Engineer: The surface this binder covers is mostly loops, with aromatic and aliphatic side chains set among charged ones. It belongs to an OB-fold protein from Eggerthella, possibly one domain of it.

Target sequence: MVYHAWKYDDPSLSYNSYTVADLLNELEGNAMRAKDAHKNELVQLKGYIAGFDASGSYVTVGTSDRWSFDDVRCDIETDEQKAILSDHSVGDYICLQGKITMVGELLGYSMDIHRIL

Starting design, a helical minibinder of 94 residues: SKEIEKLEEKVEEKFYEEARKVLEEKAEGLEVQVIREAMSKGKIDTKEGLKKVIEENGLSEKEAKELKKKVKEFVKENLEPLYEDVKKEVLKEN

The two are predicted to dock like this:
């Protein structure tokens, strides 16, 4: 039995919903407060795919603003996630759930993907 | 549709042409170098440009944060208005 298969299918997990734009505005407003509020938080993230890591380790999810500097790095955790994301393109709207693992003024947010909705 | 995609490509091509001219006219600064690096692949990827300039110049965390702020200001003042002007011009022609 593989315990990791249950981690992101646990129905008791509750995810707070944010857009990338909301998270980035909070970070710009006060990075210390954004880190306190969101590091290790379970989130449902809504945004637009900004890029794909060539090795398949992560995707970046940003705003619809062509000029956005910051995005959320979303680490790919499973082959199923990788397969789903391989069918997407830059600019696609996407909704996914996971845990924010990093909050930083320079490089923005990072999260682990639990599932893609 | 394919017509919309072709229009968007025209906007992008024209924008990069005009943006390169703006960058050639500006005095040297690290924020201008970030944009030049971001455009080296025919697309503005400011996050990659920022990372490269930070590494090449050995910037401290404080210096990198200030550079990121300057890059944002440069884009807002020079590139966003230019993009909108190019978009209007291309749409007017079609």
């Amino acid at each position: 039995m593989v315990y990791h298969a249950w981690k992101y299918d646990d129905p008791s997990l509750s995810y707070n919903s944010y857009t990338v734009a909301d998270l980035l505005n909070e970070l710009e407003g006060n990075a210390m407060r954004a880190k306190d509020a969101h590091k290790n938080e379970l989130v449902q993230l809504k945004g637009y795919i900004a890029g794909f890591d060539a090795s398949g380790s992560y995707v970046t999810v940003g705003t619809s603003d062509r000029w956005s500097f910051d995005d959320v790095r979303c680490d790919i955790e499973t082959d199923e996630q990788k397969a789903i994301l391989s069918d997407h393109s830059v600019g696609d709207y996407i909704c996914l759930q996971g845990k924010i693992t990093m909050v930083g003024e320079l490089l923005g947010y990072s999260m682990d993907i639990h599932r893609i909705l | 549709s394919k017509e919309i995609e072709k229009l968007e490509e025209k906007v992008e091509e024209k924008f990069y042409e005009e943006a390169r001219k703006v960058l050639e006219e500006k005095a040297e600064g690290l924020e201008v170098q970030v944009i030049r690096e971001a455009m080296s692949k025919g697309k503005i990827d400011t996050k990659e440009g920022l990372k490269k300039v930070i590494e090449e110049n050995g910037l401290s965390e404080k210096e990198a944060k200030e550079l990121k702020k300057k890059v944002k200001e440069f884009v807002k003042e020079n590139l966003e208005p230019l993009y909108e002007d190019v978009k209007k011009e291309v749409l007017k022609e079609n």

Analyst: All structures and outcomes here are computed, so each verdict reflects a model's view of the interface and not a measurement.

Engineer: The first round makes Ile44→Lys in a binder loop and Ile54→Glu in helix 3. What happens?

Analyst: Predicted binding is weaker. Ile44 originally rests against target Trp67 and Ile54 against target Leu106, and the variant cannot be placed reliably. Charges probably suit these hydrophobic partners poorly, though neither mutation can be blamed alone.

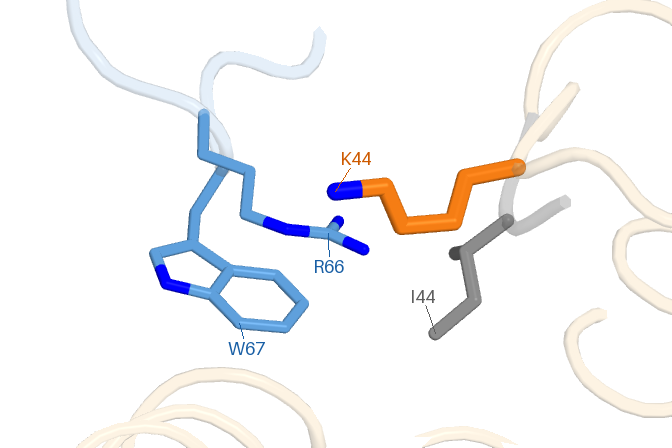
Ile44→Lys overlaid on the earlier pose near target Arg66 and Trp67, with the old side chain gray, the new one orange and target residues blue. Dashes in these pictures mark polar contacts in a single prediction; the text follows the consensus of the predictions, so the two can differ.

Engineer: What about Lys65→Ser, in helix 4?

Analyst: It is predicted to diminish binding. Lys65 lies along target Glu105 and forms a salt bridge with it. Serine is short and neutral, which may be why no convincing pose emerges.

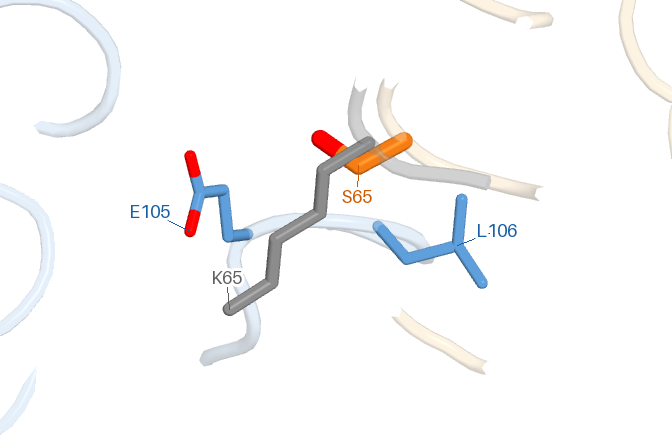
Lys65→Ser beside target Glu105 and Leu106.

Engineer: And Glu12→Gln in helix 1 with Ala64→Val in helix 4?

Analyst: That variant is less likely to bind, by the model, and its placement is uncertain. Glutamine cannot keep Glu12's salt bridge to target Arg66, and valine may crowd the spot where Ala64 meets target Leu106.

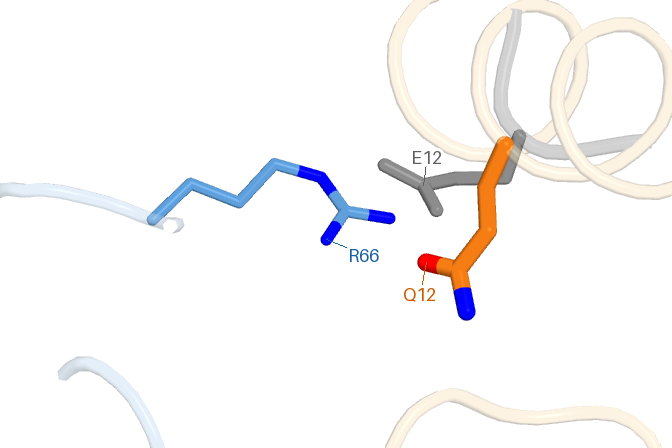
Glu12→Gln overlaid on the earlier pose near target Arg66.

Engineer: How do Val71→Met, Lys72→Tyr and Leu79→Ile fare, all in helix 4?

Analyst: Predicted binding is about the same, so the starting design remains the running best. Positions 71 and 72 still touch target Phe69, and 79 touches target Trp67. Lys72's salt bridge to target Asp70 goes, perhaps offset by a new one from binder Lys76 to target Asp65.

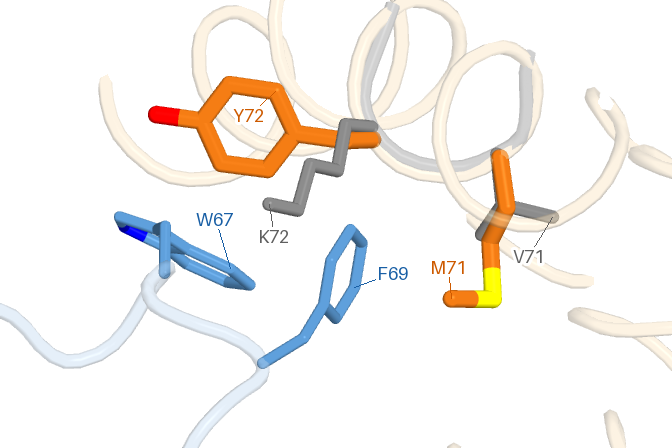
Lys72→Tyr and Val71→Met near target Trp67 and Phe69, with the old binder overlaid on the new pose.

Engineer: What comes of Ile44→Asp in the loop and Leu50→Gln in helix 3?

Analyst: The design is predicted to bind more weakly, with no dependable pose. Ile44's contact with target Trp67 and Leu50's glancing one with target Leu106 are both nonpolar, so polar replacements plausibly fit less well.

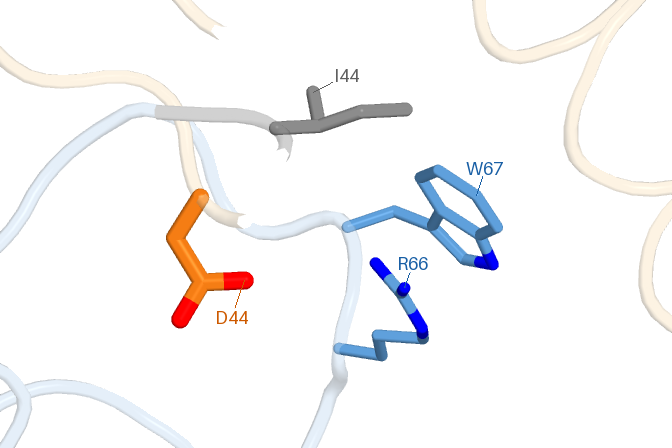
Ile44→Asp overlaid on the earlier pose near target Arg66 and Trp67.

Engineer: And Thr46→Phe with Lys47→Tyr, in helix 3?

Analyst: Together they are predicted to boost binding, and both enter the running best. Phenylalanine offers target Phe69 a broader nonpolar face than threonine does. Tyr47 gives up a salt bridge to target Asp71, keeps target Leu107, and lies against target Arg73 with a hydrogen bond. Binder Glu48 also gains a hydrogen bond to target Tyr58, although binder Lys51 nears the like charge of target Arg73.

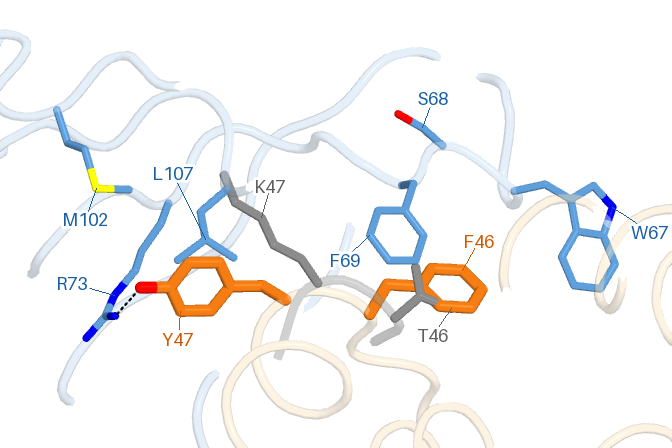
Lys47→Tyr and Thr46→Phe near target Phe69, Arg73 and Leu107, with the old binder overlaid on the new pose.

Engineer: What does Tyr47→Leu then do?

Analyst: Predicted binding is stronger, and leucine is kept. It still touches target Leu107, but the contacts with target Arg73 disappear, as does Glu48's hydrogen bond to target Tyr58. A smaller nonpolar side chain may fit more easily, but the contacts alone don't explain the gain.

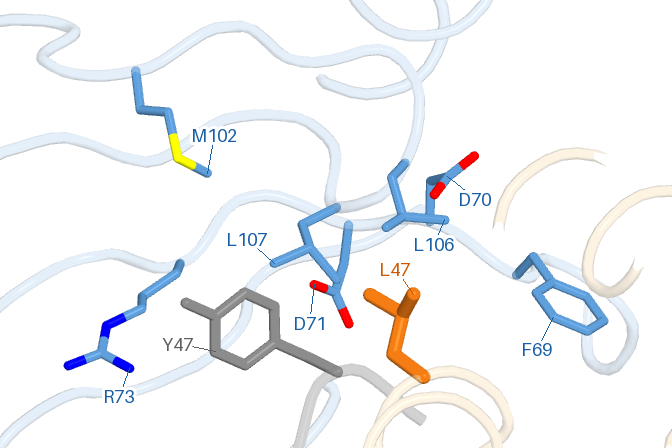
Tyr47→Leu among target Phe69, Asp70, Asp71, Arg73 and Leu107.

Engineer: How about Val71→Ser, Tyr83→Trp and Lys88→Glu, along helix 4?

Analyst: This variant is superior by the score and becomes the running best. Ser71 stays against target Phe69, which binder Val75 picks up as well. Trp83 covers target Arg66 and Trp67 as tyrosine does, possibly more fully with its larger ring. Position 88 has no lasting contact either way, and the credit can't be divided.

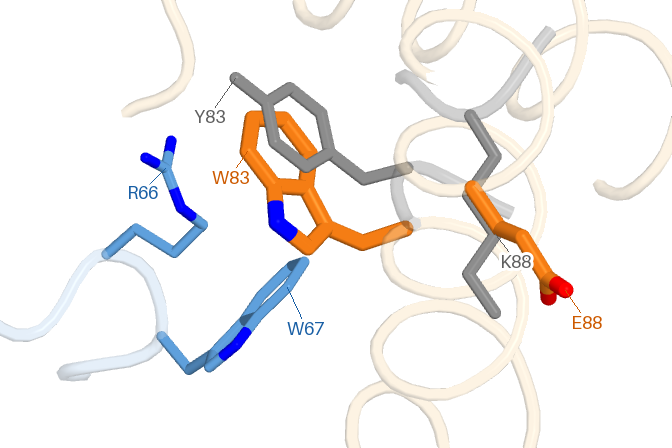
Tyr83→Trp and Lys88→Glu, shown with target Arg66 and Trp67.

Engineer: And Gly58→Lys, in a loop?

Analyst: Predicted binding is essentially unchanged, and the mutation is not kept. Neither residue holds a contact with the target.

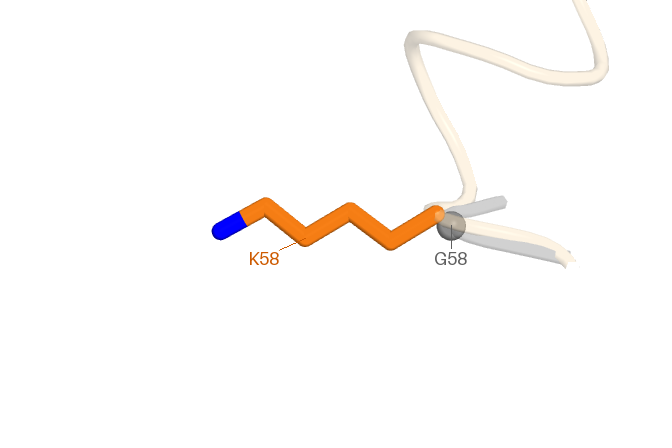
Gly58→Lys, with no target residue near enough to draw.

Engineer: This round has Ile44→Leu, Asp45→Asn and Gly58→Lys in loops, plus Lys87→Glu in helix 4. What follows?

Analyst: The design is predicted to bind more tightly, and all four carry forward. By this stage Ile44 has no steady partner, whereas Leu44 reaches target Arg66. Asn45 makes a new hydrogen bond to the backbone of target Ala50; its amide can donate one, unlike a charged aspartate. Positions 58 and 87 stay out of contact, so 44 and 45 are the likelier contributors, though neither is isolated.

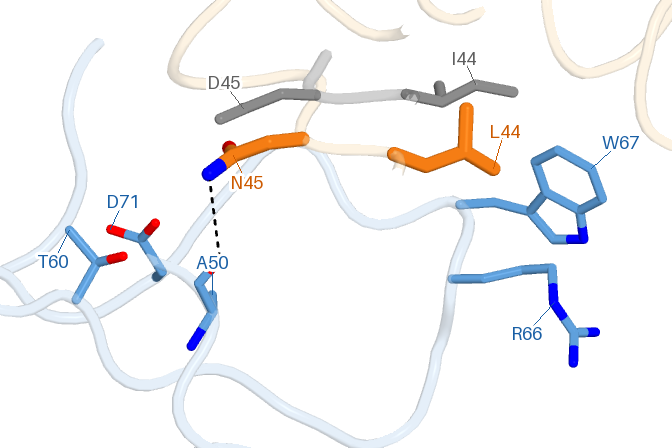
Asp45→Asn and Ile44→Leu near target Ala50, Arg66 and Trp67.

Engineer: What about Glu48→Leu in helix 3 and Ser71→Arg in helix 4?

Analyst: Predicted binding is far weaker, and the model finds no trustworthy arrangement. Glu48 has no regular contact to lose, but Ser71 sits against target Phe69, where a long, charged arginine may not fit.

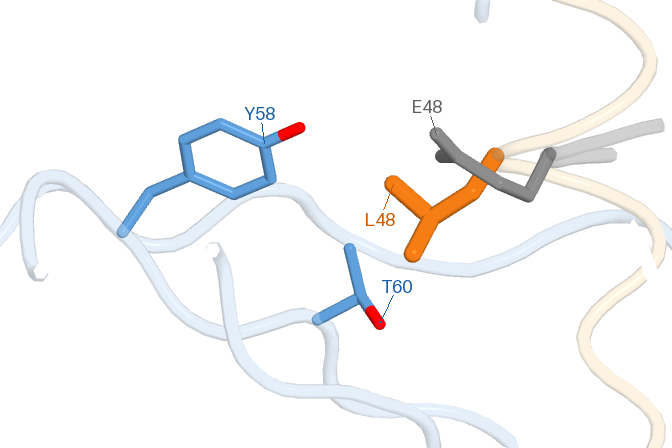
Glu48→Leu near target Tyr58 and Thr60.

Engineer: And Phe15→Met in helix 1, with Ser71→Val, Glu80→Leu and Trp83→Thr in helix 4?

Analyst: They are predicted to diminish binding greatly. Met15 and Leu80 still meet target Trp67, and Val71 meets target Phe69. Thr83 trades tryptophan's packing against target Arg66 and Trp67 for a hydrogen bond to the latter. Binder Asn45 also loses its hydrogen bond, and Val75 loses target Phe69. Removing aromatic rings around target Trp67 may cost more than new contacts elsewhere repay.

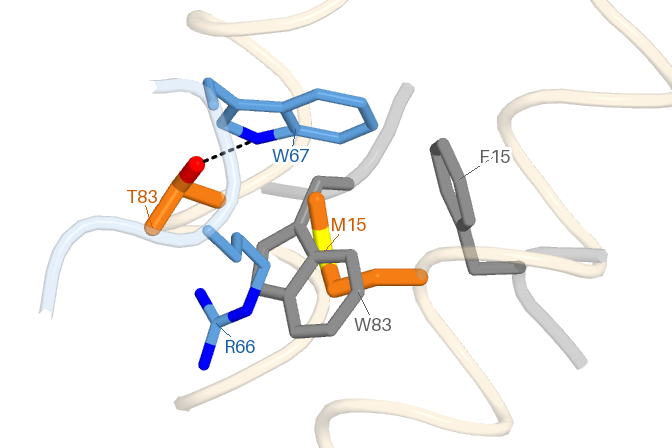
Trp83→Thr and Phe15→Met beside target Arg66 and Trp67.

Engineer: What happens with Ile35→Val in helix 2, Lys43→Arg in the loop, Leu47→Glu in helix 3 and Val75→Met in helix 4?

Analyst: The variant is much less likely to bind, by the model, and the pose shifts. In the running best, Leu47 lies against target Phe69 and Asp70; Glu47 only grazes target Arg73 and Leu107, perhaps repelled by the acidic loop. Met75 keeps target Phe69 but loses Trp67. Val35 drops a faint contact with target Phe69, while Arg43 settles against target Val90.

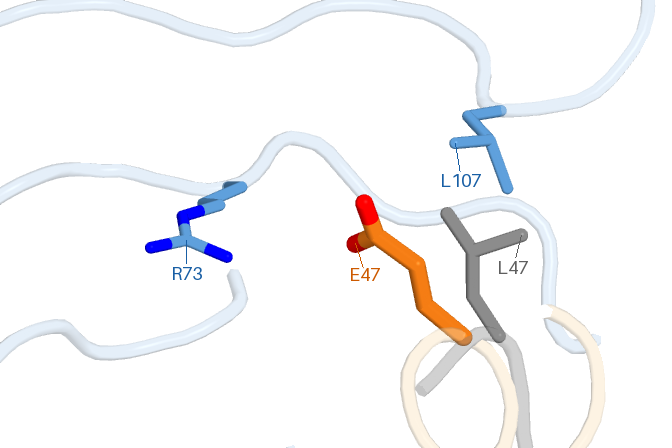
Leu47→Glu near target Arg73 and Leu107, with the old binder overlaid on the new pose.

Engineer: How do Phe46→Arg, Leu47→Lys and Leu50→Gln in helix 3 fare, with Glu80→Thr in helix 4?

Analyst: The result is far inferior by the score, with no credible placement. Before the change, Phe46 touches target Trp67 and Phe69, Leu47 shares target Phe69, Leu50 brushes target Leu106, and Glu80 lies against target Trp67. Making helix 3's hydrophobic face polar probably strips cover from the target's rings.

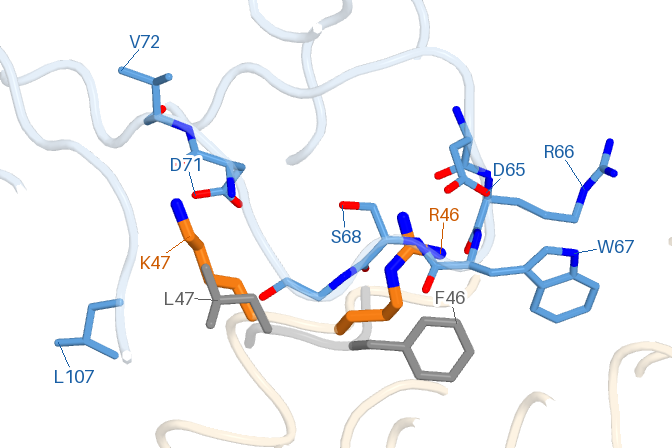
Phe46→Arg and Leu47→Lys overlaid on the earlier pose near target Trp67, Phe69 and Leu107.

Engineer: And Lys72→Glu alone, in helix 4?

Analyst: It is predicted to bind more weakly. Contact with target Phe69 survives, but a negative charge now sits close to target Asp70. Repulsion is the likely cause, which fits neutral tyrosine being tolerated here in an earlier combination.

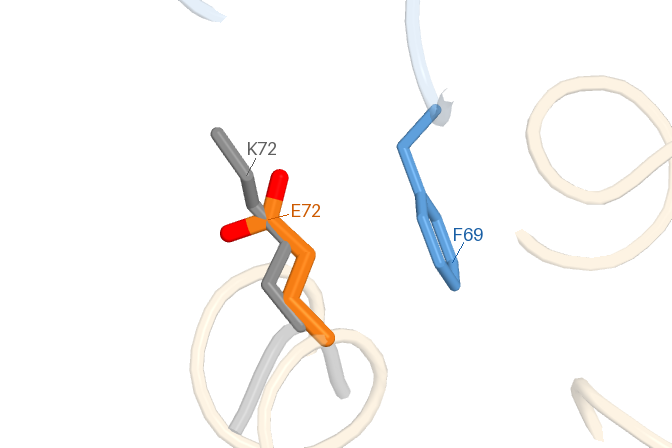
Lys72→Glu beside target Phe69.

Engineer: What of Ile35→Phe in helix 2, with Lys65→Glu, Leu79→Arg and Glu80→Asp in helix 4?

Analyst: Predicted binding is much weaker, and the pose is unresolved. Glu65 reverses the charge that pairs with target Glu105, and Arg79 puts a charge where leucine meets target Trp67. Either could hurt, as could shortening Glu80 by the same ring or enlarging Ile35 at the edge of target Phe69.

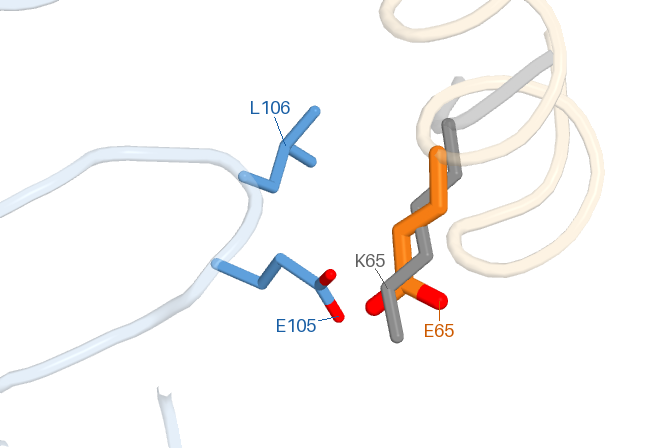
Lys65→Glu beside target Glu105 and Leu106.

Engineer: And Ile35→Glu in helix 2, with Ala64→Ile and Lys65→Arg in helix 4?

Analyst: These are predicted to diminish binding. Position 35 still skims target Phe69, and Arg65 keeps the salt bridge to target Glu105. Binder Glu61, Ile64 and Arg65 all touch target Leu106, but Ile54 loses it, and binder Lys68 loses its hydrogen bond to the backbone of target Glu105. Added bulk may be disturbing the fit.

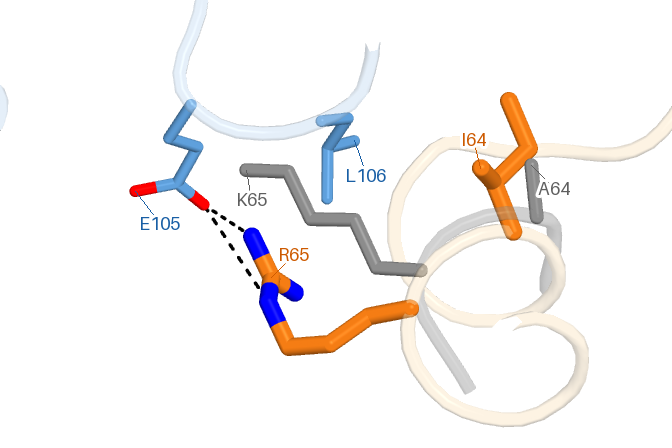
Lys65→Arg and Ala64→Ile beside target Glu105 and Leu106.

Engineer: How about Val34→Tyr in helix 2, with Leu47→Ile and Leu50→Phe in helix 3?

Analyst: The design is predicted to bind far more weakly. Tyr34 and Phe50 turn marginal contacts into full ones, with target Phe69 and Leu106 respectively, and Ile47 adds target Asp71. Yet binder Asn45 loses its bond to target Ala50, and Ile54 loses target Leu106, so the larger rings may be wedging the surfaces apart.

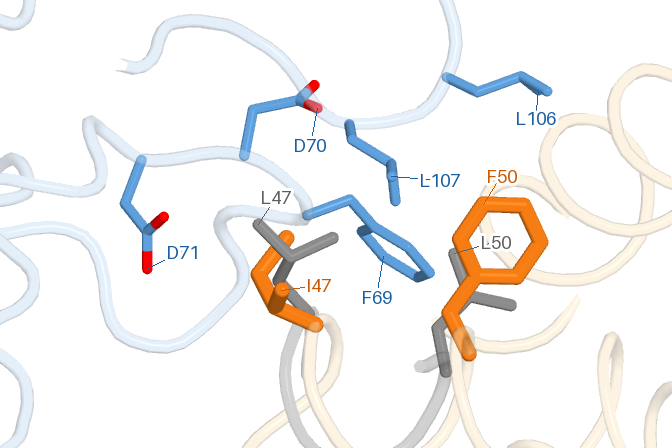
Leu47→Ile and Leu50→Phe near target Phe69, Asp70, Asp71 and Leu106.

Engineer: Which design is best overall?

Analyst: The one from round ten, with a confidently modelled interface and predicted binding far stronger than at the start. It carries Ile44→Leu, Asp45→Asn, Thr46→Phe, Lys47→Leu, Gly58→Lys, Val71→Ser, Tyr83→Trp, Lys87→Glu and Lys88→Glu.

Its sequence: SKEIEKLEEKVEEKFYEEARKVLEEKAEGLEVQVIREAMSKGKLNFLEGLKKVIEENKLSEKEAKELKKKSKEFVKENLEPLWEDVEEEVLKEN

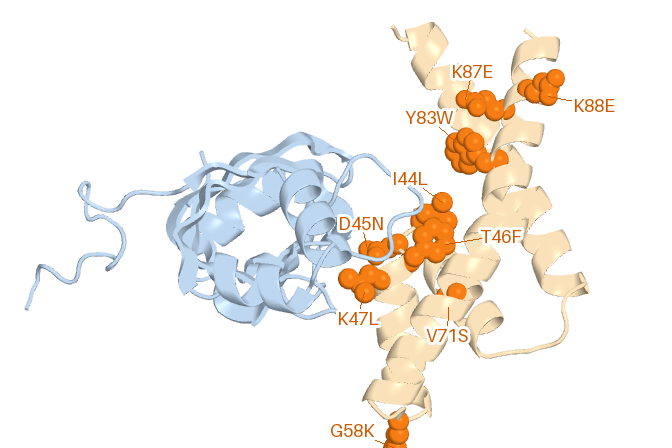
The whole final complex, with the target pale blue, the binder pale orange and side chains that differ from the start as orange spheres.

Engineer: So what does this target want from a binder?

Analyst: The predictions favor a largely nonpolar cradle for target Trp67 and Phe69. The binder supplies aromatics at 15, 46 and 83 and aliphatic side chains at 47, 75 and 79, with Glu80 and a small Ser71 alongside. Leucine over tyrosine at 47 is the only gain traced to a single mutation. At the rim, the favored design sets Leu44 against target Arg66 and bonds Asn45 to the backbone of target Ala50.

Around target Leu106, the predictions favor binder Ile54 and a compact Ala64. They also favor lysines facing the acids: Lys65 pairs with target Glu105, while Lys68, never varied, pairs with target Asp70 and bonds to the backbone of target Glu105 and Leu106.

They disfavor a negative charge at binder position 72 and serine at 65. Less certainly, since the mutations come in groups, they disfavor charges at 44, 46, 47, 54, 71 and 79, and extra bulk at 34, 50 and 64. Added contacts need not improve predicted binding when existing ones are lost.